# Side-chain substitutions in a minibinder against a DUF2267 protein

The target is a DUF2267 domain-containing protein from Hyphomicrobiales, possibly a single domain of the full protein. Its site is mostly helical, with methionines and phenylalanines lying among polar side chains.

Target sequence: MEDLIAKIVADTGVSPDVARKSVIIILKFVRQEAPADKVDDLLDALPGAREALEADGPGGPDGLMAAFNALTSAGLGMMQVQSVVESFGRHAREKAKPGTVEAIVASVPGLGQFV

Starting minibinder, 90 residues: HLTDAERQELEGRLARRDIVNFVNFVIEIAEHYGKAKLEEVKAFRDRRVQNFKDYIADQDWSEEIKQKARDVLAKETARLNRVIAEIKAQ

The binder's first helix meets target L64, F68, Q82, E86, Q113 and F114, along with the target loop at P109 and G110. Its second helix lies along target M65, F68, N69, T72, M78 and M79. Below, residues belong to the binder unless marked as the target's. All structures and binding effects here come from computation, not measurement.

Trial 1. With F25->M, predicted binding appears greatly enhanced over the start. In the first helix, methionine touches the same target residues as phenylalanine: L64, F68, G110, Q113 and F114. The contacts alone do not explain the gain, though a flexible chain may fit here better than a rigid ring. M25 is carried forward.

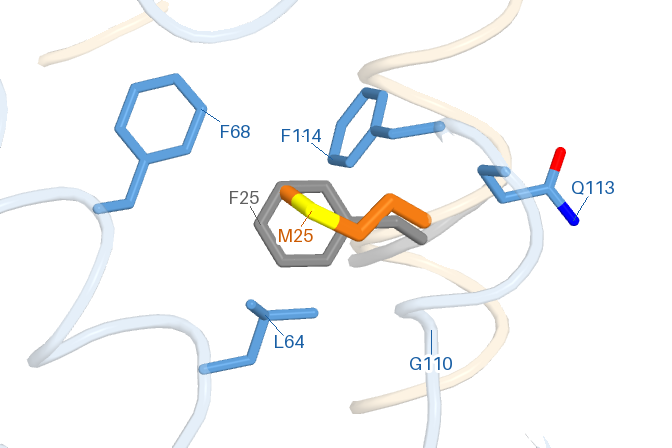
F25->M beside target L64, F68, G110, Q113 and F114, with the old side chain gray, the new one orange and target residues blue. Each close-up shows one of several predicted models, with close polar atoms joined by dashes; the discussion ignores those that don't recur across predictions.

Trial 2. F52->W and Y55->T versus the best design so far: the predicted advantage goes to the variant. In the second helix, W52 keeps contact with target M78 and M79, while T55 largely gives up tyrosine's contact with target M79. That methionine gains Q59 as a neighbor and loses D18. The larger ring may cover the methionines better, but the two effects cannot be separated. Both substitutions are kept.

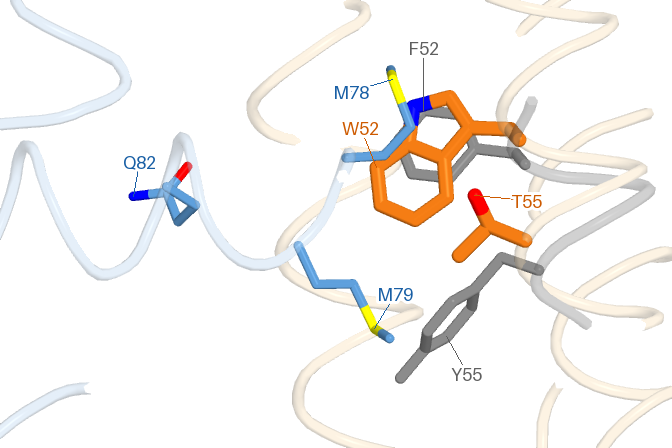
F52->W and Y55->T with target M78, M79 and Q82.

Trial 3. In brief, the prediction for F22->R with I29->T is far worse. In the first helix, F22 rests against target F68 and M78, and I29 against target L64 and M65. The variant cannot be placed reliably, plausibly because charged and polar groups suit these nonpolar surfaces poorly. Neither is kept.

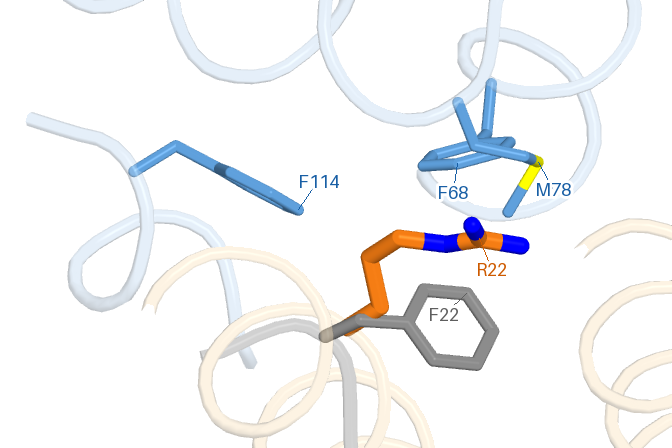
F22->R overlaid on the earlier pose, with target F68, M78 and F114.

Trial 4. For R17->N with H32->V, the predicted call is little change. N17 loses the salt bridge to target E86, while V32 touches target P109 as histidine does. D18 gains a hydrogen bond to target Q82, and N24 loses one to target Q113. The salt bridge seems dispensable in this combination, which is not carried forward.

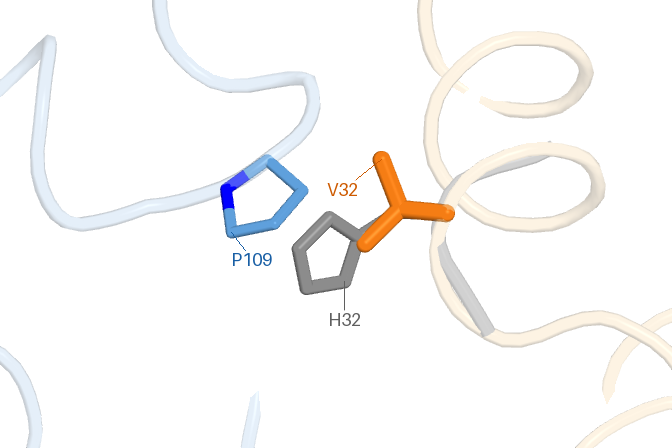
H32->V beside target P109.

Trial 5. Modelled affinity after M25->F and W52->F stands far below that of the best design so far. F25 keeps methionine's partners, while F52 holds target M78 but loses target M79. Although their effects are mixed here, these reversions agree with the first two trials. M25 and W52 stay.

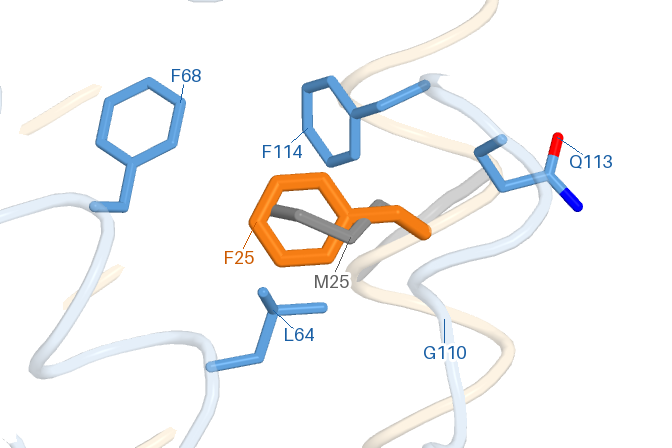
M25->F among target L64, F68, G110, Q113 and F114.

Trial 6. With N21->L and F22->Y, computed binding worsens. L21 settles against target Q82, which asparagine only grazes. Y22 keeps target F68 and M78 and adds target V81 and F114. More contact need not help: burying tyrosine's hydroxyl may be costly, though L21 could also be responsible. Both are dropped.

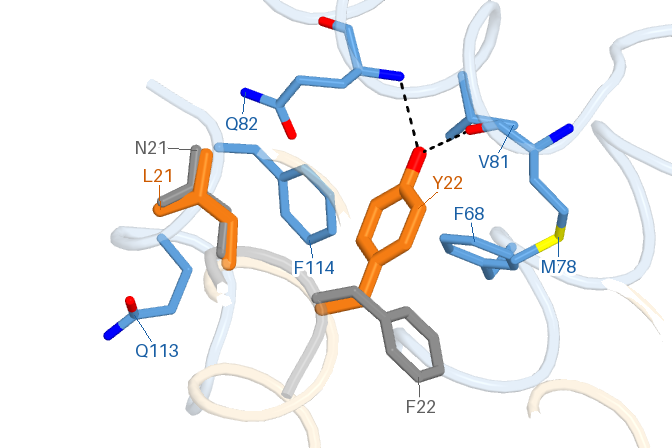
N21->L and F22->Y with target F68, M78, V81, Q82, Q113 and F114.

Trial 7. In the presence of D18->S and F22->Y, predicted binding appears sharply diminished. The shorter S18 hardly reaches aspartate's partner, target Q82. Y22 stays on target F68 but trades target M78 for F114. Tyrosine again looks suspect, although it is not tested alone, and the pair is set aside.

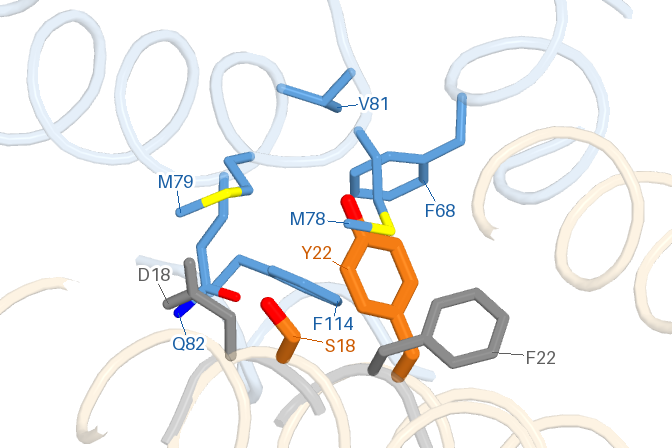
D18->S and F22->Y with target F68, M78, Q82 and F114.

Trial 8. F44->K versus the best design so far: a large predicted advantage to the existing design. F44, in the second helix, lies against target M65, F68 and N69, and with lysine no dependable bound arrangement emerges. This lone substitution suggests that the patch needs a nonpolar face and accommodates a charge poorly. F44 stays.

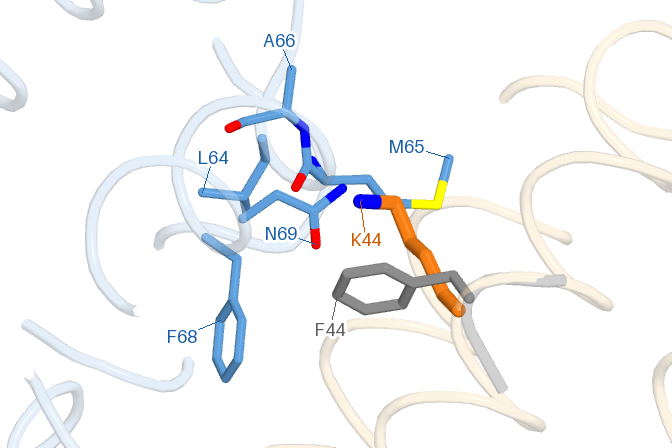
F44->K overlaid on the earlier pose, with target M65, F68 and N69.

Trial 9. In a word, the prediction for R48->L with Q59->M is neutral. R48 touches target F68, T72 and M78 and hydrogen-bonds to target N69 and T72, whereas leucine only brushes target M78. Loop residue 59 loses target M79. New contacts may compensate, including F22 with target V81 and a hydrogen bond from N21 to target Q82. Neither substitution is kept.

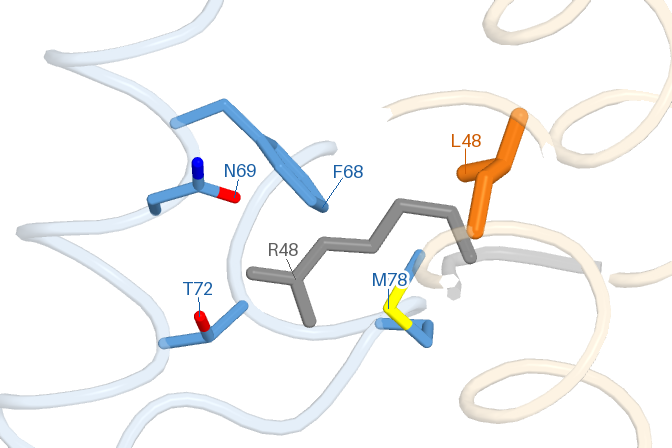
R48->L with target F68, N69, T72 and M78.

Trial 10. For D18->N with T55->E, the predicted call is essentially unchanged binding. N18 keeps target Q82, adding a backbone hydrogen bond to it and contact with target M79. Where threonine scarcely reaches the target, E55 hydrogen-bonds to the backbone of target M78 and M79. The cost of stripping water from polar groups may offset these bonds. The pair is not adopted.

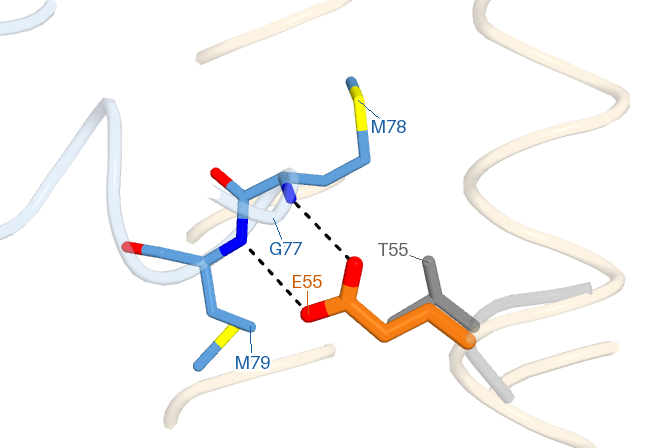
T55->E with target G77, M78 and M79.

Trial 11. Expected affinity after E28->R and H32->M stands below that of the best design so far. E28 hydrogen-bonds to target Q113 and the backbone of target G110. Arginine lies against the target loop but makes neither bond, while M32 preserves contact with target P109. Losing glutamate's acceptor oxygens is a plausible cause, though not an isolated one. Both are dropped.

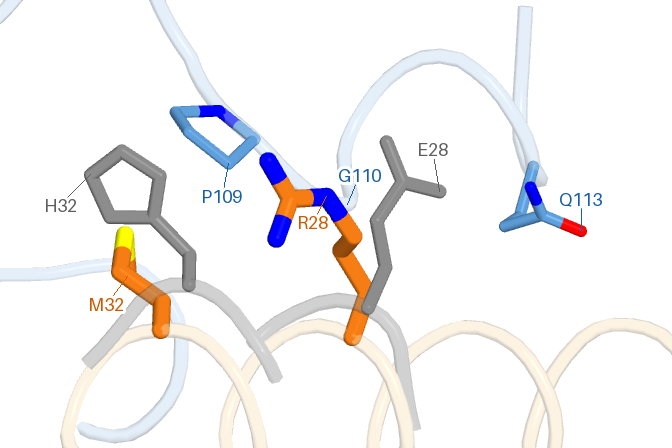
E28->R and H32->M with target P109, G110 and Q113.

Trial 12. With F22->W and N51->L, modelled binding worsens greatly. Both positions leave target M78: W22 now meets target F68 and F114, and L51 meets target F68 and T72. The binder shifts, and M25 loses target F68. Tryptophan may be too bulky here, or leucine may favor the displaced arrangement. Neither is kept.

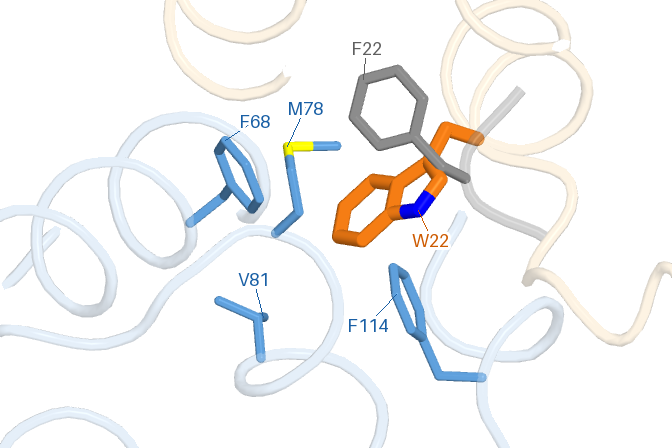
F22->W with target F68, M78, V81 and F114.

Trial 13. In the presence of D18->L and F44->W, predicted binding appears greatly diminished. L18 keeps target Q82 and adds target M79. W44 retains target M65 and F68 and now hydrogen-bonds to target N69. These contacts do not explain the decline, and the pair is discarded.

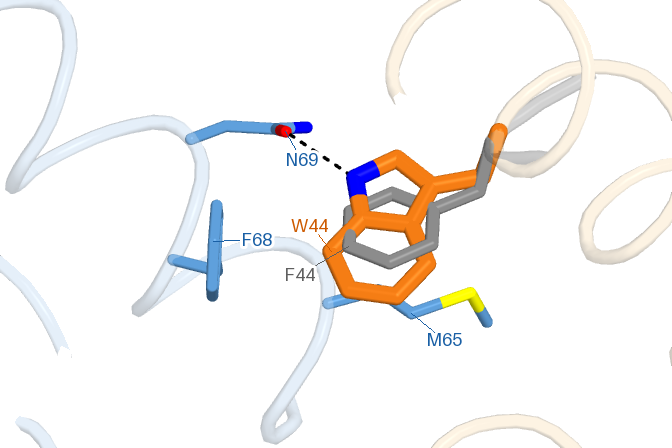
F44->W with target M65, F68 and N69.

Trial 14. R48->H and Q59->E versus the best design so far: the computed advantage goes to the variant. H48 loses target T72 but retains target F68 and M78 and the hydrogen bond to target N69. E59 touches target M79 as glutamine does. Neighboring R47 now reaches target N69 and hydrogen-bonds to target S73, perhaps because the compact histidine leaves it room. Neither substitution earns sole credit, and both are carried forward.

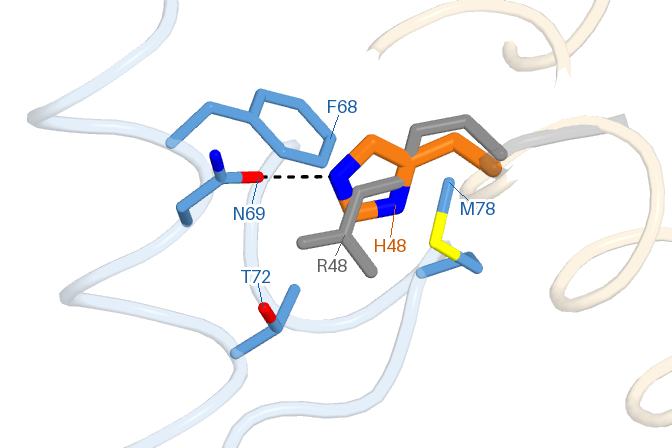
R48->H with target F68, N69, T72 and M78.

Trial 15. Summed up in a word, H32->F with W61->V is predicted to be neutral. F32 maintains contact with target P109. In the binder's loop, V61 loses tryptophan's contact with target M79, which A15 now touches. Both positions seem tolerant, but neither substitution is adopted.

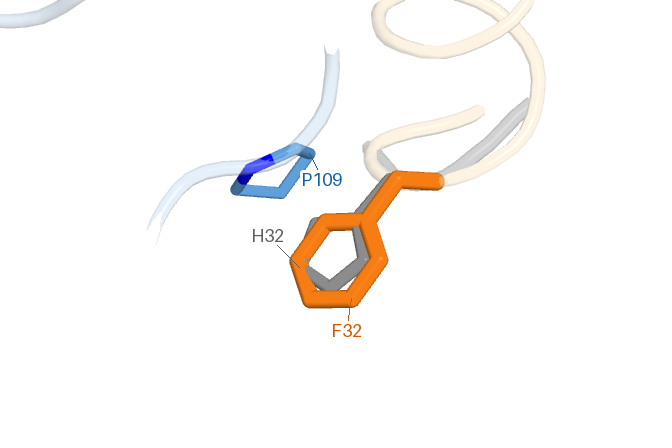
H32->F beside target P109.

Trial 16. With F44->E and T55->L, predicted binding worsens severely. F44 covers target M65, F68 and N69, while T55 only skims target M78 and M79. The variant has no trustworthy placement. A charge at position 44 is the likelier cause, given the lysine result, although L55 may contribute. Both are dropped.

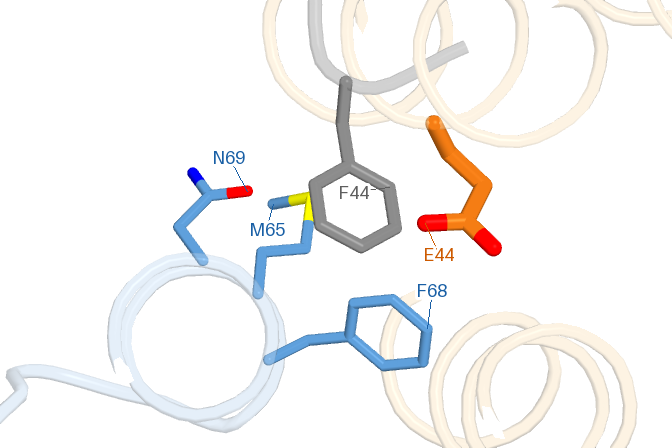
F44->E overlaid on the earlier pose, with target M65, F68 and N69.

The best design overall is the variant from trial 14, predicted to bind far better than the start. It carries F25->M, R48->H, F52->W, Y55->T and Q59->E.

Final sequence: HLTDAERQELEGRLARRDIVNFVNMVIEIAEHYGKAKLEEVKAFRDRHVQNWKDTIADEDWSEEIKQKARDVLAKETARLNRVIAEIKAQ

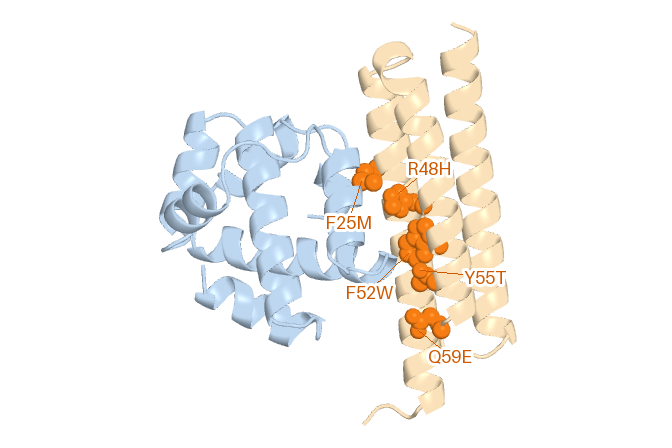
The final complex, with the target pale blue, the binder pale orange and side chains that differ from the start as orange spheres.

Against this target, the predictions favor a nonpolar core of well-fitted side chains: F22, M25 and F44 around target F68, with I29 beside target L64 and M65. Methionine over phenylalanine at 25 is the clearest single gain. Near target M78 and M79, they favor W52 paired with T55, and H48 paired with E59. At the target's G110 loop, they appear to prefer a hydrogen-bond acceptor such as E28, while positions 17, 32 and 61 look more forgiving.

The predictions argue against charge at 44 and, on the evidence of paired substitutions only, against tryptophan there or arginine, tyrosine or tryptophan at 22. They favor preserving the fit of the core over simply adding contacts or hydrogen bonds.